Nanobody against the I78 family peptidase inhibitor of Pseudomonas typographi: mutation log

The target was an I78 family peptidase inhibitor from Pseudomonas typographi; the sequence used may be one domain of the protein. The binder was a nanobody of 125 residues. Numbering is sequential along each chain as shown, not an antibody scheme.

Target sequence: MDNQHVVQALQHLLGTTYDKTTKSTVTELTGRTRVVGPNDITTREFDLQRVHVRVGAQGRIEAITFG

Starting nanobody: QVQLVESGGGSVQAGGSLRLSCAASGTTLSNYIMGWFRQAPGKEREGVAALVPRYGSTYYADSVKGRFTVSLDNAKNTVYLQMNSLKPEDTALYYCAAFKYSPDFILSVESVDYWGQGTQVTVSA

The two are predicted to dock like this:
């Protein structure tokens, strides 16, 4: 599944609350195993397979990005 | 059996500095990633900084870059977090954490193998 399809598969998560189940949901829907949440620290490498779940101040998912 | 003991927490005014210590026992740190997490009241625990002892590499949350520095004293088997230019939003219970090294790691609560007990940091306006 390429990144455009990943974004499409995750569209319904935008605006929802990020919680401890969100990473497993992303993996189930996309097959992506490297998922970075708002509370994580990761290596500085650039990896287009790595999915970033961007979260706003209210805890809601605002964007899905890659890198 | 890895044991992690934090110390150095306390109360300071905004703009102040504190240095946290995490003394590790039960193993050498070369096979681990050492991390600092924090948890403010009503919020989820979040990663603050990480150090890979084998390589000396360091990683920081965006909210603390330029203000916090993580370091290692191999002789004392101790990891430090130097916190400068402290802000009220840095108020939290700070935890030391260890997990097994992997080159493409994501430091997250779910990946931690060992936690310390936590040390409180309070920053007043």

The structures were modelled, and every effect on binding reported here was likewise read from a structure prediction model's view of the interface, not measured in a laboratory.

The modelled site was a strand and a loop of the target, Arg34 to Asp47, with Lys23 on a nearby helix. It was mostly polar: Arg34, Arg44 and Lys23 brought positive charge, Asp40, Glu45 and Asp47 negative charge, and Ile41 and Val36 some greasy surface. The nanobody covered it mainly with CDR3. There, Asp104 paired with target Arg34, Phe105 lay against Thr43, Ile106 sat among Arg34, Val36, Asp40 and Thr42, and Leu107 met Ile41 through both side chain and backbone. Ser108 touched Asp40, and Glu110 formed a salt bridge with Lys23. From CDR2, Tyr59 rested on Thr43 and Arg44 while the backbone of Thr58 hydrogen-bonded to Arg44. Framework residues Glu46 and Gly47 met Asn39.

Step 1. The first step joined Y59W in CDR2 to I106V in CDR3. Tyr59 had covered target Thr43 and Arg44; Ile106 had filled the space between Arg34, Val36, Asp40 and Thr42. The pair ranked lower than the starting design, which stayed the incumbent. The model no longer placed either new residue with confidence. Valine is smaller than isoleucine and may have filled its space less well, but the two mutations cannot be separated.

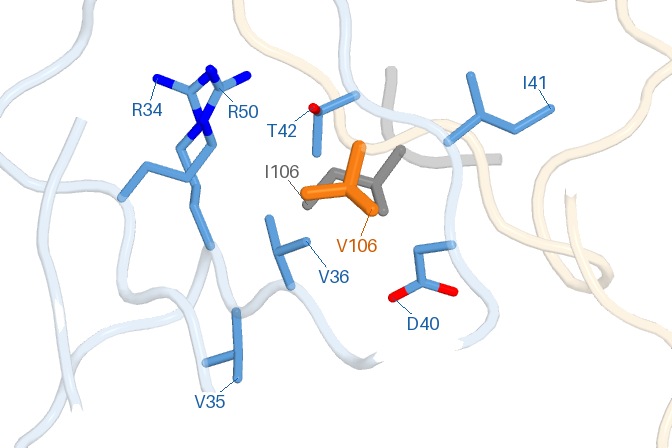
Close-up of I106V near target residues Arg34, Val36, Asp40 and Thr42, with the old side chain gray, the new one orange and the target blue. Only one of the repeated predictions is pictured each time, with dashes for its possible hydrogen bonds; a bond that most other predictions lack is treated as absent in the text.

Step 2. I33V in CDR1 was combined with D104Q in CDR3. Ile33 had no steady contact with the target, whereas Asp104 held Arg34 through a salt bridge and a backbone hydrogen bond. By the model, the double mutant was far more likely to bind, and it became the incumbent. Gln104 kept the backbone hydrogen bond and the contact with Arg34, gave up the salt bridge, and also touched Glu45. A neutral side chain probably sat more easily beside that target acid, though I33V may have contributed.

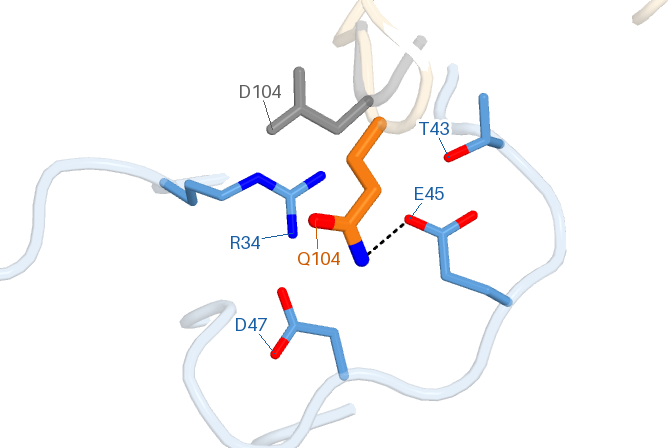
Close-up of D104Q with target residues Arg34, Thr43, Glu45 and Asp47.

Step 3. Q104D restored the original acid and came with L107V. In the incumbent, Gln104 touched Arg34 and Glu45, and Leu107 held Ile41 by side chain and backbone. This version ranked lower and was dropped. The salt bridge to Arg34 returned and Val107 kept the contacts with Ile41, so the listed contacts alone do not explain the loss. One possible reason is repulsion between Asp104 and the nearby target acid Glu45.

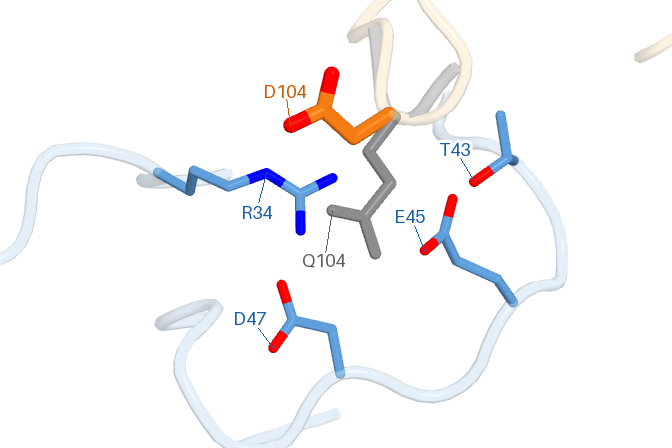
Close-up of Q104D with target residues Arg34, Thr43, Glu45 and Asp47.

Step 4. E110Q was tested alone. Glu110 formed a salt bridge with target Lys23, although it also lay near Asp40, which carries the same charge. The mutant was less likely to bind, by the model, so the incumbent was kept. Gln110 still hydrogen-bonded to Lys23 but had no charge to offer it; that lost attraction probably outweighed any relief near Asp40.

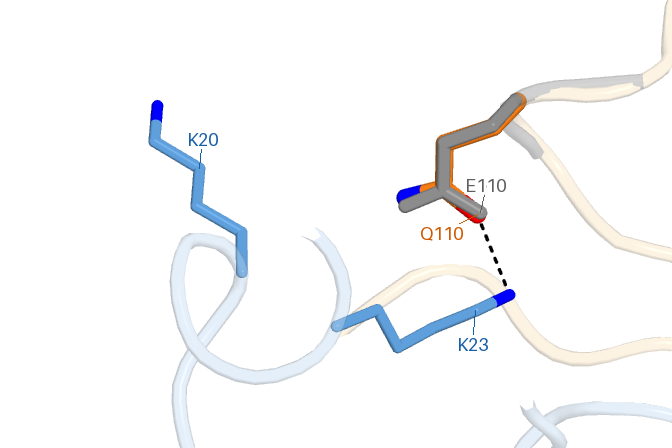
Close-up of E110Q with target residues Lys20 and Lys23.

Step 5. L107I and S108E changed two neighbours in CDR3. Leu107 covered Ile41 and shared a backbone hydrogen bond with it, while Ser108 touched Asp40. The double mutant ranked far lower, leaving the incumbent in place. Neither new residue had a trustworthy position in the model. Glu108 would have put a negative charge next to Asp40, a likely source of repulsion, but L107I may have done harm too.

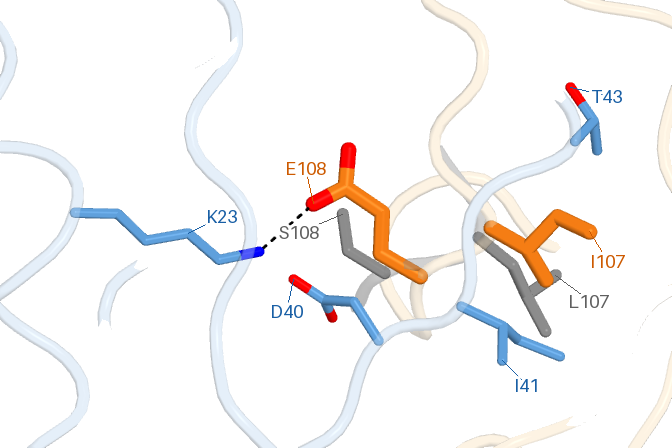
Close-up of L107I and S108E with target residues Lys23, Asp40, Ile41 and Thr43.

Step 6. Q104D and L107V appeared together again, now with F105Y and E110G. The residues replaced were those touching Arg34 and Glu45 (Gln104), Thr43 (Phe105), Ile41 (Leu107) and Lys23 (Glu110). The quadruple mutant was far less likely to bind, by the model, and was set aside. Its pose was too uncertain to read contacts from. Glycine has no side chain with which to hold Lys23, which probably contributed, but no single mutation can be blamed.

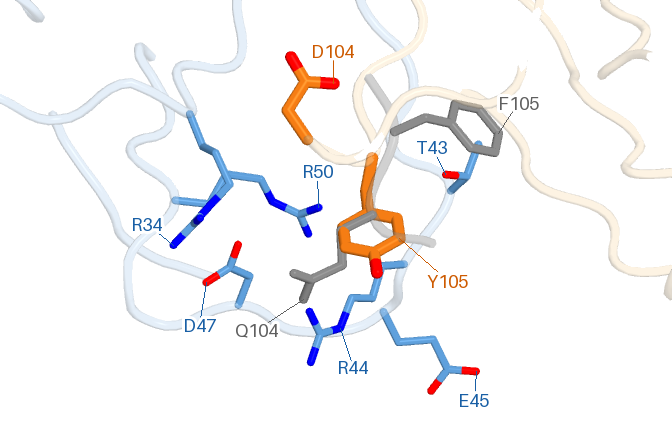
Close-up of F105Y and Q104D with target residues Arg34, Thr43, Arg44 and Glu45 among those drawn.

Step 7. V112I lay near the end of CDR3, where Val112 had no steady contact with the target. The mutant ranked higher and became the incumbent. Ile112 did not touch the target either, so the contacts do not explain the gain; the slightly larger side chain may have helped within the nanobody itself.

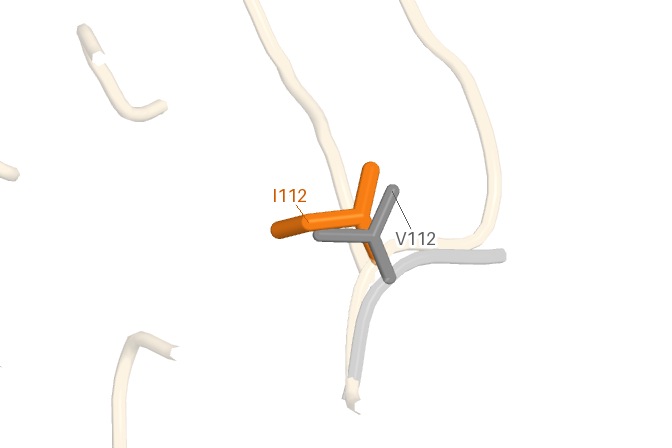
Close-up of V112I, with no target residue close enough to be drawn.

Step 8. I106T replaced a greasy side chain with a smaller, polar one. Ile106 was in contact with Arg34, Val36, Asp40 and Thr42. The outcome was a near tie, and the incumbent was retained. Thr106 let go of Arg34 and Val36, kept Asp40 and Thr42, and added a hydrogen bond to Thr42; Gln104 also lost its contact with Glu45. The new polar contact probably made up for the lost greasy ones.

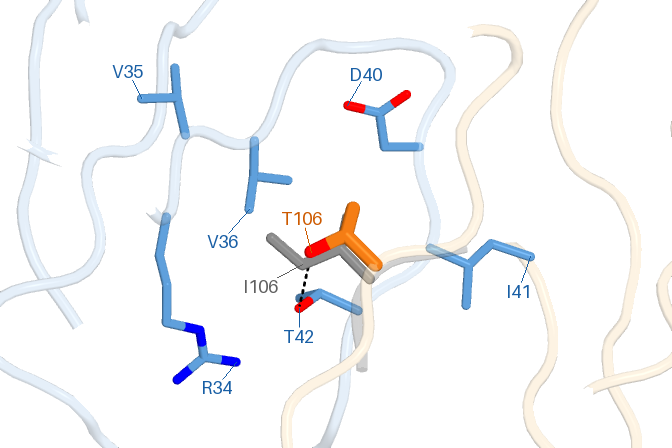
Close-up of I106T with target residues Arg34, Val36, Asp40 and Thr42 among those drawn.

Step 9. Four mutations were made at once: T58Y, F105V, L107S and E110R. They replaced the backbone partner of Arg44 (Thr58), the residue lying on Thr43 and sharing a backbone hydrogen bond with it (Phe105), the cover over Ile41 (Leu107) and the salt bridge to Lys23 (Glu110). The design ranked far lower and went no further. The model settled on no reliable arrangement. Arg110 would have set positive charge against Lys23, a plausible part of the problem, though the shares are unknown.

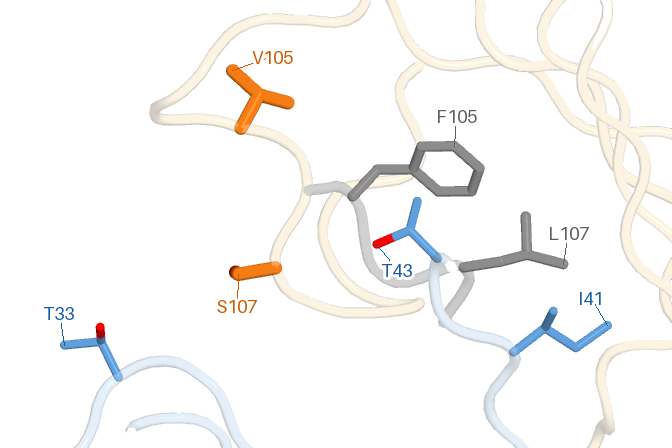
Close-up of L107S and F105V, laid onto the earlier design's pose, with target residues Thr33, Ile41 and Thr43.

Step 10. I106W was tested alone, at the position touching Arg34, Val36, Asp40 and Thr42. By the model, it was far less likely to bind, and the incumbent stood. Trp106 had no confident placement. Its bulk was probably too much for a space that had held isoleucine.

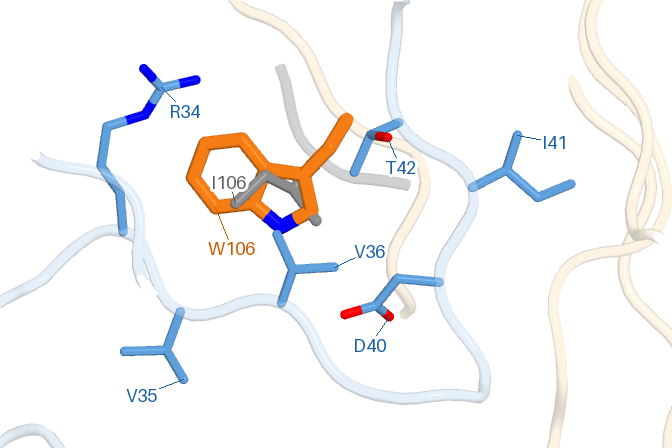
Close-up of I106W with target residues Arg34, Val36, Asp40 and Thr42 among those drawn.

Step 11. I106F put a different aromatic ring at the same position, in place of the same four contacts. It too ranked far lower and was not kept. Again the model could not fix the interface, and size is again the likely reason, since phenylalanine is also larger than isoleucine.

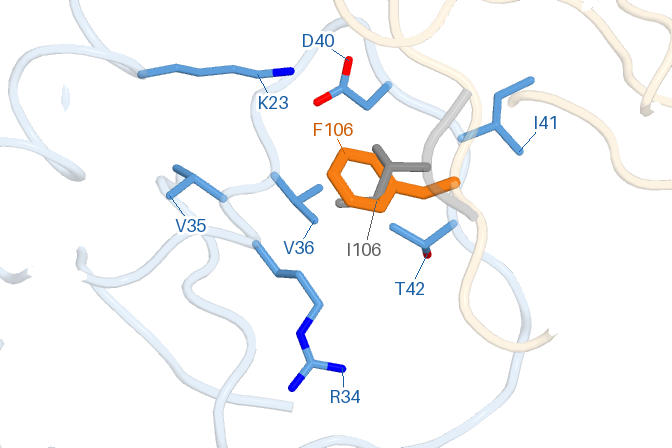
Close-up of I106F with target residues Lys23, Arg34, Val36, Asp40 and Thr42 among those drawn.

Step 12. Y59S, Q104W, L107R and S108D were combined. Tyr59 had covered Thr43 and Arg44, Gln104 had touched Arg34 and Glu45, Leu107 had met Ile41, and Ser108 had touched Asp40. The result was far less likely to bind, by the model, so the incumbent remained. No dependable contacts were left to describe. Asp108 would have faced Asp40 with like charge, one probable fault among several possible ones.

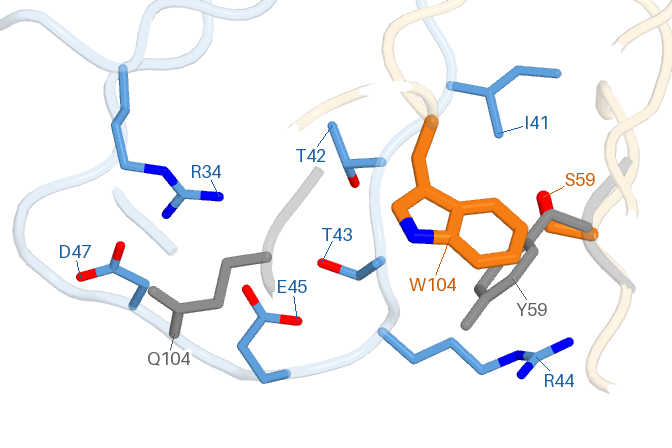
Close-up of Q104W and Y59S, laid onto the earlier design's pose, with target residues Arg34, Thr43, Arg44 and Glu45 among those drawn.

Step 13. F105M was a single mutation of the CDR3 residue that lay on Thr43 and shared a backbone hydrogen bond with it. It ranked far lower, and the incumbent was kept. Here the new contacts could be read: Met105 lost both links to Thr43, and its backbone hydrogen-bonded to Arg34 instead. Leu107 moved onto Thr43, while Gln104 lost Glu45 and Ile106 lost Val36 and Asp40. The flexible methionine was probably a poorer anchor than the flat, rigid ring.

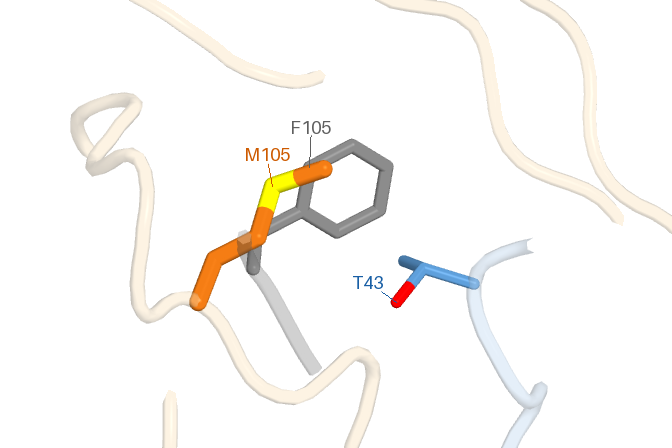
Close-up of F105M with target residue Thr43.

Step 14. Y59N, I106W, L107K and S108H were introduced together, replacing the contacts with Thr43 and Arg44 (Tyr59), with Arg34, Val36, Asp40 and Thr42 (Ile106), with Ile41 (Leu107) and with Asp40 (Ser108). The design ranked far lower and was discarded. The model offered no firm pose. I106W had already done as badly alone, so its bulk probably sufficed to cause the drop; what the others added is unclear.

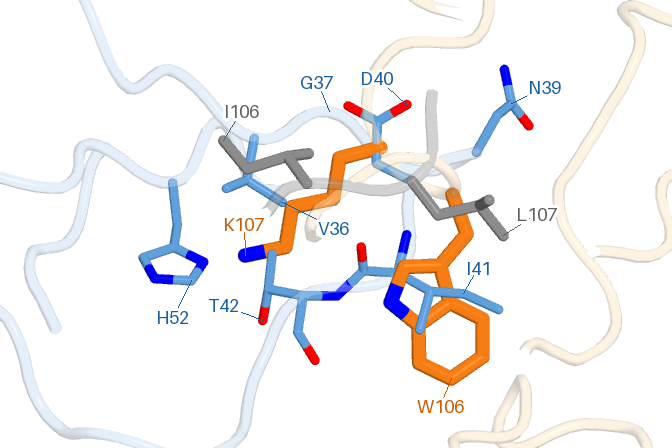
Close-up of I106W and L107K, laid onto the earlier design's pose, with target residues Val36, Asp40, Ile41 and Thr42 among those drawn.

Step 15. I106T returned alongside S57T, F99L and P103K. Ile106 had its usual four contacts; Ser57 and Phe99 had no steady ones, and Pro103 only grazed Thr43. This combination was more likely to bind, by the model, and became the incumbent. Thr106 again touched Asp40 and Thr42 and hydrogen-bonded to Thr42, and Tyr59 now reached Ile41 as well. Because I106T alone had made almost no difference, the gain probably needed at least one of the other three, but which one is unknown.

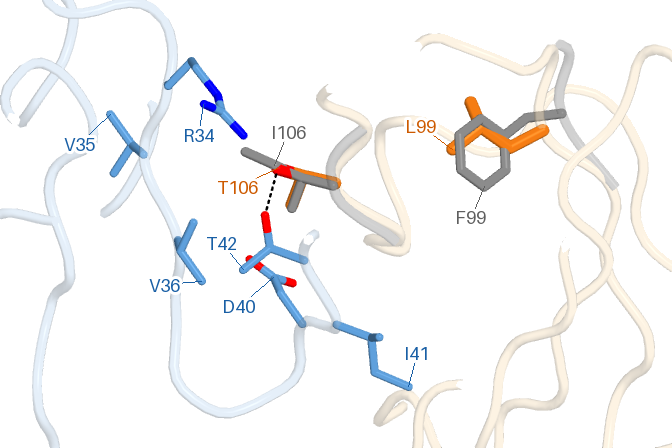
Close-up of I106T and F99L with target residues Arg34, Val36, Asp40 and Thr42 among those drawn.

Step 16. A50P changed a CDR2 residue that made only slight contact with Ile41. The mutant ranked far lower, and the incumbent was unchanged. Pro50 had no confident position. Proline restricts the backbone, so it may have disturbed the shape of CDR2 more than any direct contact.

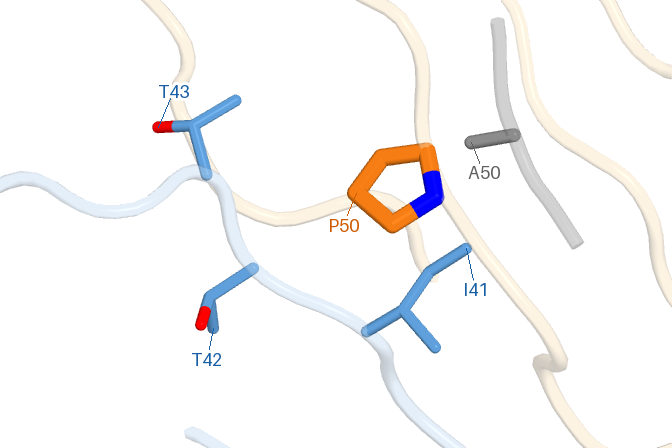
Close-up of A50P with target residues Ile41, Thr42 and Thr43.

Step 17. F105L was paired with S108G. Phe105 lay on Thr43 and made backbone hydrogen bonds to Thr42 and Thr43; Ser108 touched Asp40. The pair was far less likely to bind, by the model, and the incumbent was kept. The interface could not be placed reliably. Leucine lacks the aromatic ring, which may have mattered as it seemed to for F105M, but S108G was not tested apart.

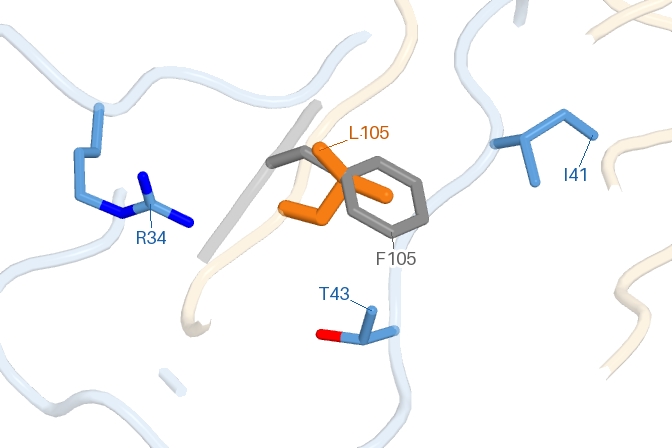
Close-up of F105L with target residues Arg34, Ile41 and Thr43.

The best design overall was therefore the one from step 15, which carried I33V, S57T, F99L, P103K, D104Q, I106T and V112I. It ranked far higher than the starting nanobody, and its modelled interface was confident. Whether it binds in reality is unknown.

Final nanobody: QVQLVESGGGSVQAGGSLRLSCAASGTTLSNYVMGWFRQAPGKEREGVAALVPRYGTTYYADSVKGRFTVSLDNAKNTVYLQMNSLKPEDTALYYCAALKYSKQFTLSVESIDYWGQGTQVTVSA

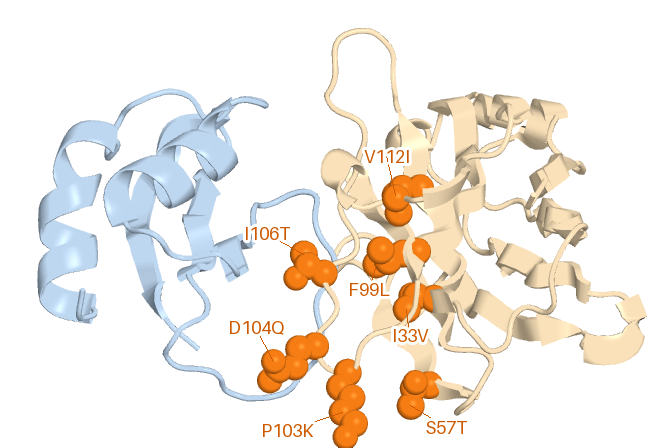
The whole final complex, with the target pale blue, the nanobody pale orange and the side chains that differ from the start shown as orange spheres.

What this target wants from a binder

The predictions favored a CDR3 that lies along the target's Arg34 to Thr43 stretch and matches each spot in size and charge. Position 105 called for phenylalanine against Thr43: methionine alone did far worse, and tyrosine, valine and leucine all failed in combinations. Position 106 accepted isoleucine or threonine about equally, but not the bulk of tryptophan or phenylalanine. Position 110 favored glutamate, whose charge suits Lys23; even neutral glutamine ranked lower.

Other lessons are less certain because the mutations came in groups. At position 104, near both Arg34 and Glu45, neutral glutamine looked better than aspartate, so a salt bridge was not automatically a gain. Leucine at 107, over Ile41, was never improved on, and neither was the small serine at 108, where added acid beside Asp40 is best avoided. Tyrosine at 59 and threonine at 58 also belonged to the best design, and every combination that replaced either did worse. Proline at position 50 is to be avoided, having failed alone.

Finally, V112I ranked higher without touching the target. By these predictions, residues behind the interface deserve testing too, even when contacts cannot say why they help.